# Editing a minibinder against an archaeal 4Fe-4S protein

The target, a 4Fe-4S dicluster domain-containing protein from a Candidatus Bathyarchaeota archaeon, is shown here in whole or in part: MREALMPIAVMVDYKACTGCRLCEIVCSLRNEKEISPTLSRIRVYSFAPGIDVPIVCAQCLKASCIETCPQEALNRDPDTQAVVVNEEKCVGCKLCIEACPAGAIFVDSRRNIVFKCELCGGEPECVKICPVDALSLVKVPFDTRIFARKAEEIARNLSELWALPRGRITHA

The starting design is a 78-residue minibinder: QARRYNRLLERYGARPTEDSYSLEQLYYFYRRLLGVIRAARYLLRNVDLSPRQRRLLREIIRYRRRSVRAMREIFGFQ

The binder meets the target with three helices and a loop. Helix 1 and the loop lie against the target's L29 to P37. Helix 2 reaches target T18, R21, I25 and the region from S46 to D52, while helix 3 runs past target T18, L22, P131 to D133 and W162.

All structures and effects on binding here come from computation, with nothing measured in the laboratory. Each mutant is built on, and compared with, the best design so far, called the baseline.

## Y12H

What happens when Y12, in binder helix 1, becomes histidine? The edit is predicted to be tolerated, with no clear gain, so the baseline stays. Tyrosine rests against target L29 and R30 and hydrogen-bonds to E125, whereas the shorter histidine keeps only L29. Elsewhere, binder R52 gains a bond to the backbone of target L161, and binder Q53 leaves target P165. The bond to E125 appears dispensable.

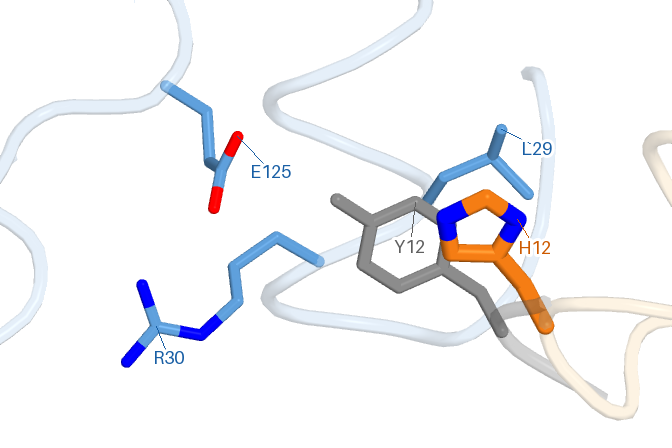
Y12H beside target L29, R30 and E125, with the old side chain gray, the new one orange and target residues blue. The close-ups each come from a single predicted structure, whose polar contacts are dashed; the text counts only contacts that most of the models share.

## R64G

How does glycine fare in place of R64 in helix 3? The modelled interaction gets weaker, and the edit is dropped. Arginine lies against target T18, but the mutant cannot be placed on the target with confidence. Glycine removes the side chain and tends to loosen helices, and either effect could be responsible.

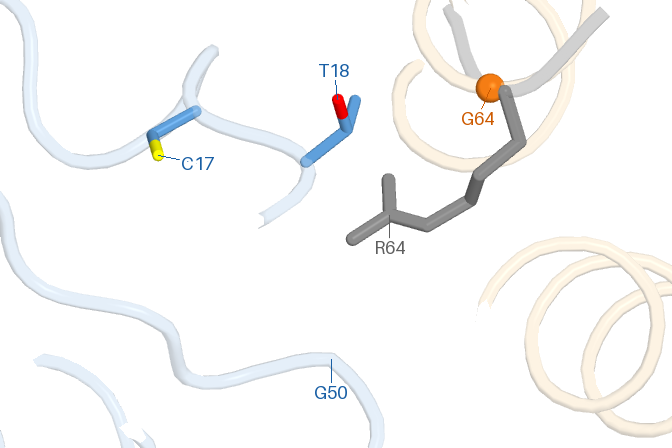
R64G with target C17, T18 and G50.

## L8F/Y21L/L56I

What comes of editing helix 1, the loop and helix 3 together? The combination is favored by the calculation and becomes the baseline. Binder F8 keeps leucine's contact with target L29 and also reaches I25. Binder L21 gives up tyrosine's hydrogen bonds to target R21 and E24, but still touches I35 and P37 and pairs its backbone with that of I35. Binder I56 meets target W162, as leucine did.

Nearby, binder L9 now touches target L29, and binder Y12 reaches target V26 and K33. Broader nonpolar contact may outweigh the lost bonds, though no single edit can be credited.

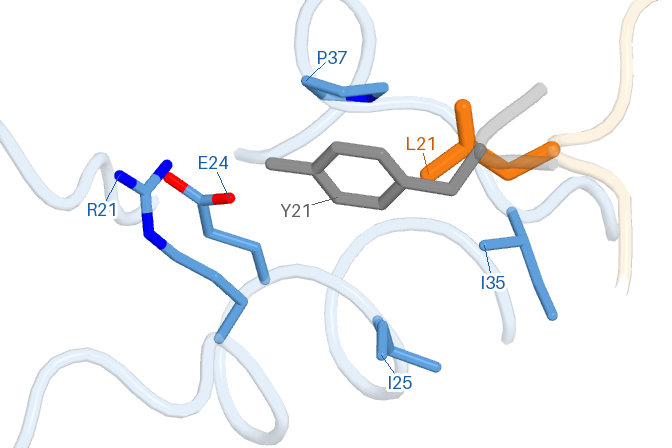
Y21L among target R21, E24, I25, I35 and P37.

## S67F

What does phenylalanine do in place of S67 in helix 3? It is predicted to be severely damaging and is discarded. The serine hydrogen-bonds to target T18 and fits against T18 and C20. With phenylalanine, no reliable bound arrangement emerges. The ring cannot supply that hydrogen bond and is probably too large for the space.

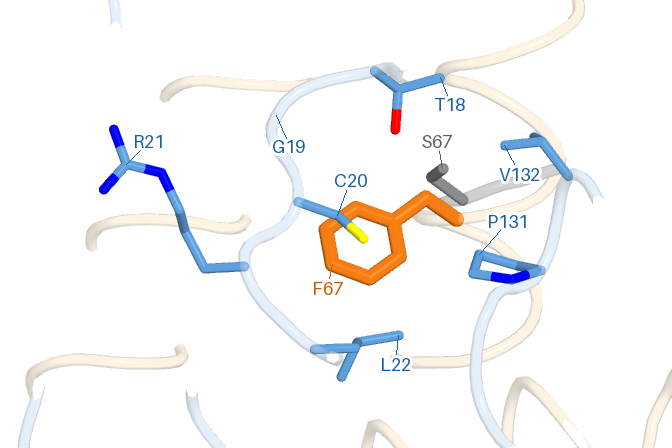
S67F laid onto the earlier design's pose, with target T18, G19, C20, R21, L22, P131 and V132.

## A14V

How does valine compare with A14 in the binder's loop? The calculation disfavors it, so alanine stays. Alanine touches target K33, and valine adds L29, while the distant binder L43 picks up target I169. These additions do not explain the setback. One possibility is that a side chain branching next to the backbone suits this loop poorly.

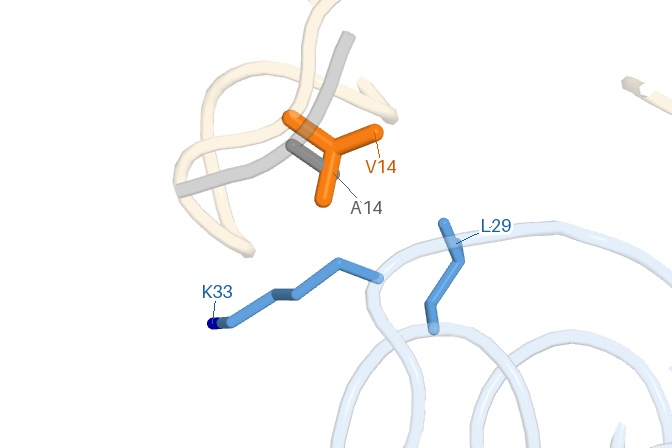
A14V next to target L29 and K33.

## A70L

What follows when A70 in helix 3 grows to leucine? The modelled interaction gets weaker, leaving the baseline in place. Alanine sits against target P131, and leucine touches both P131 and L22. Binder I74 and F75 already cover target L22, so the extra bulk may crowd an occupied area.

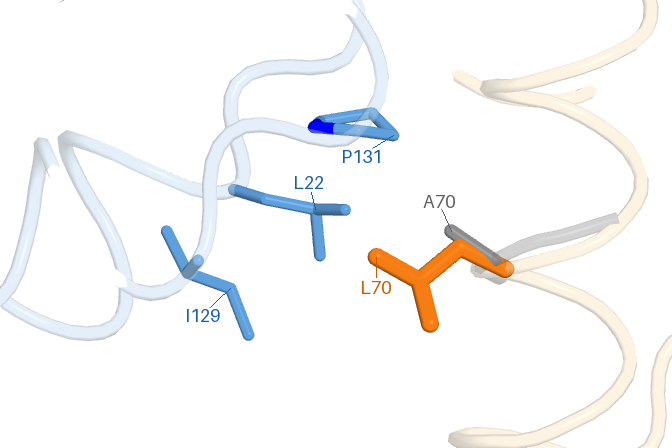
A70L with target L22, I129 and P131.

## L33H

What is the effect of histidine at L33 in helix 2? This mutant is strongly disfavored by the calculation and is set aside. Leucine nestles against target T18 and C20, while the histidine version has no dependable placement. A flat, polar ring is probably a poor substitute for leucine's shape and nonpolar surface here.

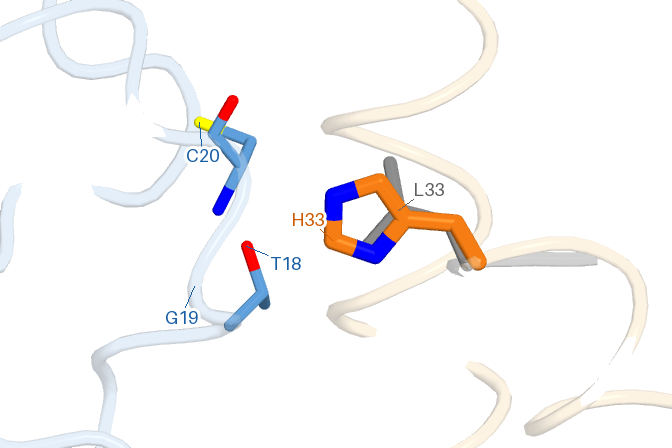
L33H beside target T18, G19 and C20.

## L21I

Does it matter whether loop position 21 holds leucine or its isomer isoleucine? The swap is predicted to be damaging, and leucine remains. Both touch target I35 and make the backbone hydrogen bond to it, but isoleucine loses P37. Binder Q53 regains target P165, evidently without making up the difference. Leucine branches farther from the backbone, which may let it span both target residues.

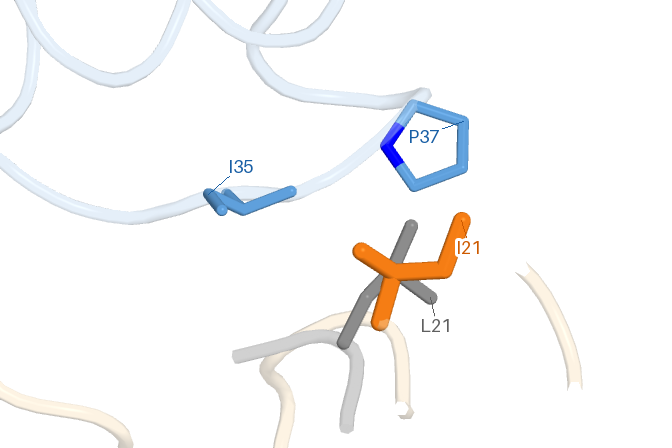
L21I with target I35 and P37.

## L9A

What happens when L9 in helix 1 is trimmed to alanine? The modelled interaction gets much stronger, making this mutant the baseline. Leucine presses on target L29 and I35, which alanine only grazes.

The changes around it are revealing: binder F8 reaches target I129, binder S20 gains a hydrogen bond to target E34, and binder D19 is no longer close to that same negatively charged residue. Removing bulk plausibly lets the helix and loop settle into a better fit.

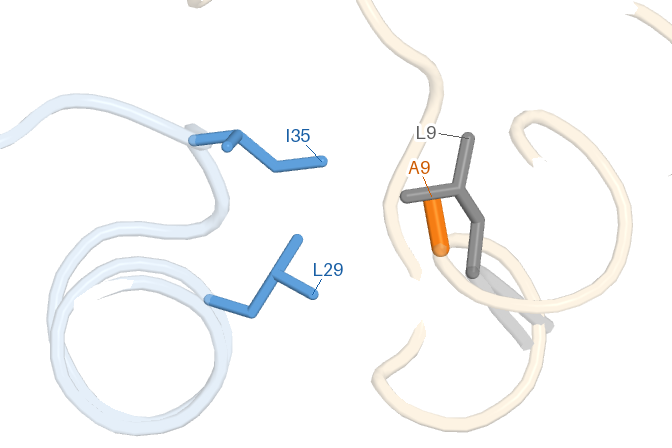
L9A facing target L29 and I35.

## T17V/I60L/R66A

How does the binder respond to one edit in the loop and two in helix 3? The calculation heavily disfavors the set, and none is kept. Binder V17 lacks the hydroxyl that bonded threonine to target E34. Binder I60 only brushed target W162 and L164, and L60 makes no lasting contact. Binder A66 loses arginine's salt bridge to target D133 and its bond to the P131 backbone.

The binder also shifts, breaking the hydrogen bonds from its S20 to target E34 and from its L21 to target I35. The disrupted loop is a plausible cause, but this mutant cannot separate the edits.

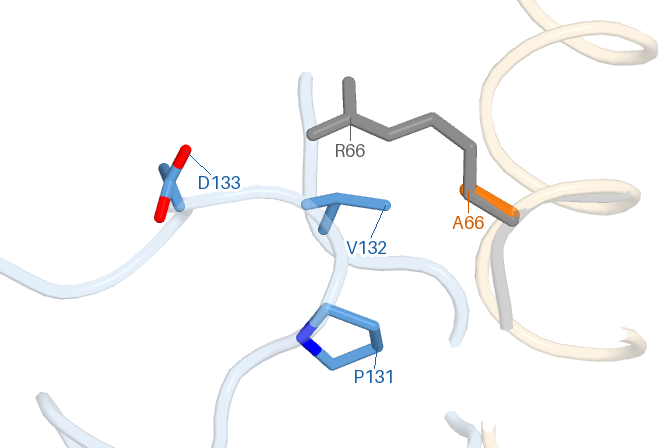
R66A with target P131, V132 and D133.

## L21Y/L33I/R64H

What if tyrosine returns to position 21 alongside edits in helices 2 and 3? The modelled interaction gets far weaker, so the baseline holds. Binder Y21 hydrogen-bonds to target E24 and touches R21, I25 and P37, but the backbone pairing with I35 passes to binder S20. Binder I33 touches target C20 rather than T18. Binder H64 keeps target T18 but loses arginine's bonds to the backbone of C17 and G50.

Binder T17 and S20 also lose bonds to target E34, and binder F8 leaves target L29. Blame cannot be assigned, although the result agrees with the earlier sensitivity of positions 33 and 64.

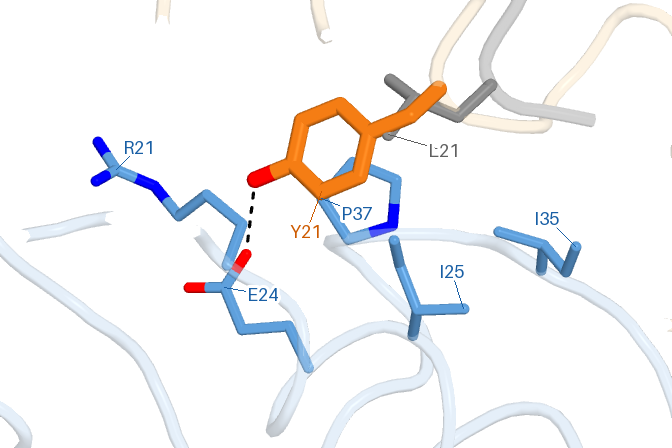
L21Y among target R21, E24, I25, I35 and P37.

## L43Q

How does glutamine fare at L43 in helix 2? It is predicted to be advantageous and joins the baseline. Leucine has no persistent contact with the target, whereas glutamine lies against target R168 and hydrogen-bonds to its backbone. An amide can both bond and stay hydrated, which may suit this edge of the interface.

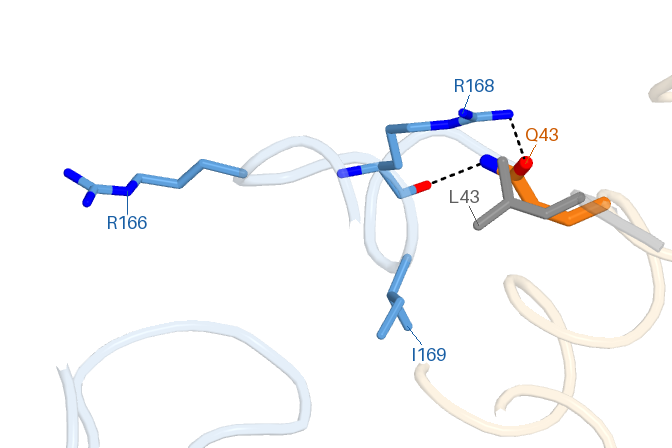
L43Q near target R166, R168 and I169.

## R66L

What does replacing R66 in helix 3 with leucine do? The modelled interaction is essentially unchanged, and arginine is retained. Leucine keeps the contact with target V132 but loses the D133 salt bridge and the bond to the P131 backbone, while binder L57 picks up target L164. Those polar links seem to add little overall, so their loss alone is unlikely to explain the T17V/I60L/R66A result.

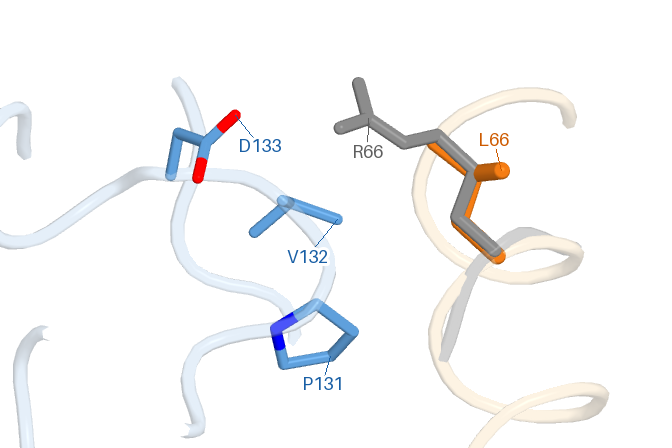
R66L beside target P131, V132 and D133.

## R31Q

What comes of changing R31 in helix 2 to glutamine? The calculation neither favors nor disfavors it, and the baseline stands. Neither side chain stays in touch with the target, though binder L57 again meets target L164. With no partner across the interface, this charge appears to matter little.

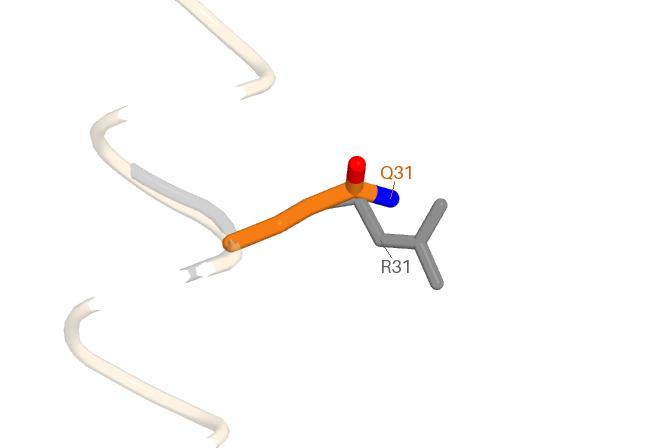
R31Q, with no target residue close enough to be drawn.

## R66K

How does lysine compare with arginine at position 66? It is predicted to be tolerated, without an advantage that would move the baseline. Despite its positive charge, lysine makes neither the salt bridge to target D133 nor the bond to P131. Like leucine and arginine, it rests on target V132, suggesting that a side chain long enough to cover that residue suffices.

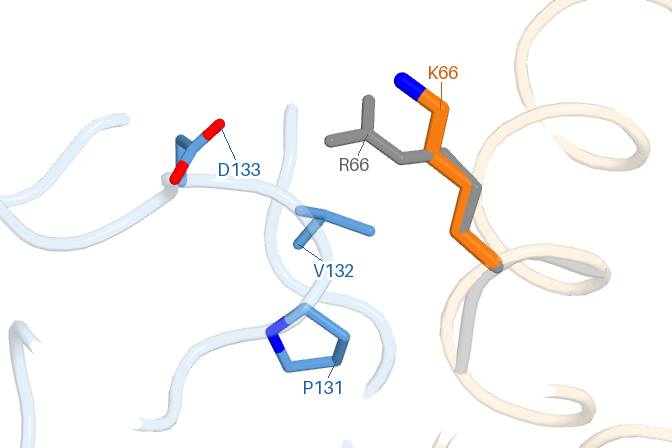
R66K with target P131, V132 and D133.

## L26I

What happens when L26 in helix 2 becomes isoleucine? The edit is favored by the calculation and is carried forward. Both side chains touch target I25, and binder Q43 loses its hydrogen bond to the target R168 backbone. The contacts do not account for the gain, which may reflect a subtle change of fit. They also caution against crediting that bond alone for the earlier L43Q result.

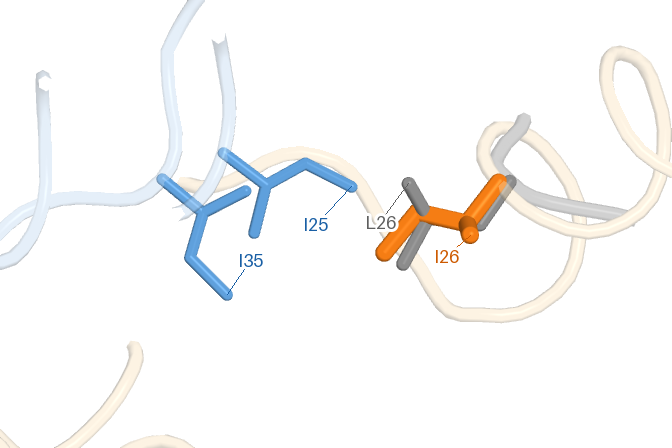
L26I next to target I25 and I35.

## The resulting design

The best design overall carries L8F/L9A/Y21L/L26I/L43Q/L56I. Its modelled interaction is much stronger than that of the starting design, and its interface is predicted with confidence.

Its sequence is: QARRYNRFAERYGARPTEDSLSLEQIYYFYRRLLGVIRAARYQLRNVDLSPRQRRILREIIRYRRRSVRAMREIFGFQ

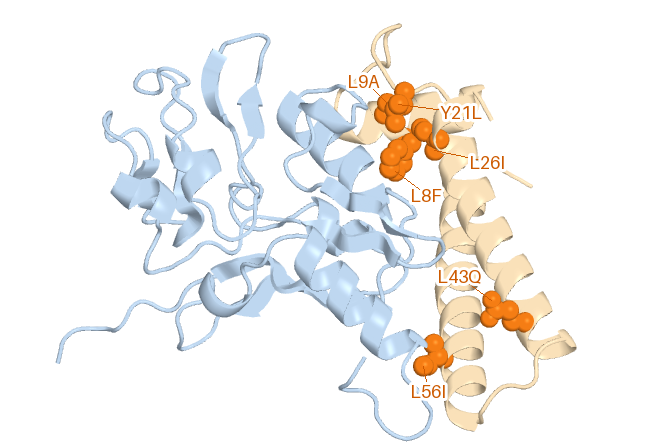
The final complex, with the target pale blue, the binder pale orange and side chains that differ from the start as orange spheres.

## What this target wants

Around target C17 to C20, the predictions favor a close fit: leucine at binder position 33, a small hydrogen-bonding serine at 67, and arginine at 64 reaching the target's backbone. Nearby, they prefer a small residue at binder 70 against target P131, with binder M71, I74 and F75 covering target L22.

Along target I25 to P37, they favor nonpolar side chains of the appropriate shape: alanine at binder 9 and 14, leucine at 21 and isoleucine at 26. Binder F8 fits here too, although it was introduced only in combination, as was I56 against target W162. Hydrogen bonds from the binder's loop to target E34 and I35 accompany the best designs and look worth preserving.

At the edge, glutamine is favored over leucine at binder 43. Positions 12, 31 and 66 tolerate the single edits tried, so not every hydrogen bond or salt bridge needs protecting. The predictions argue against bulk at binder 9, 67 and 70, valine at 14, isoleucine at 21, histidine at 33 and glycine at 64. They reward fit more consistently than added contact.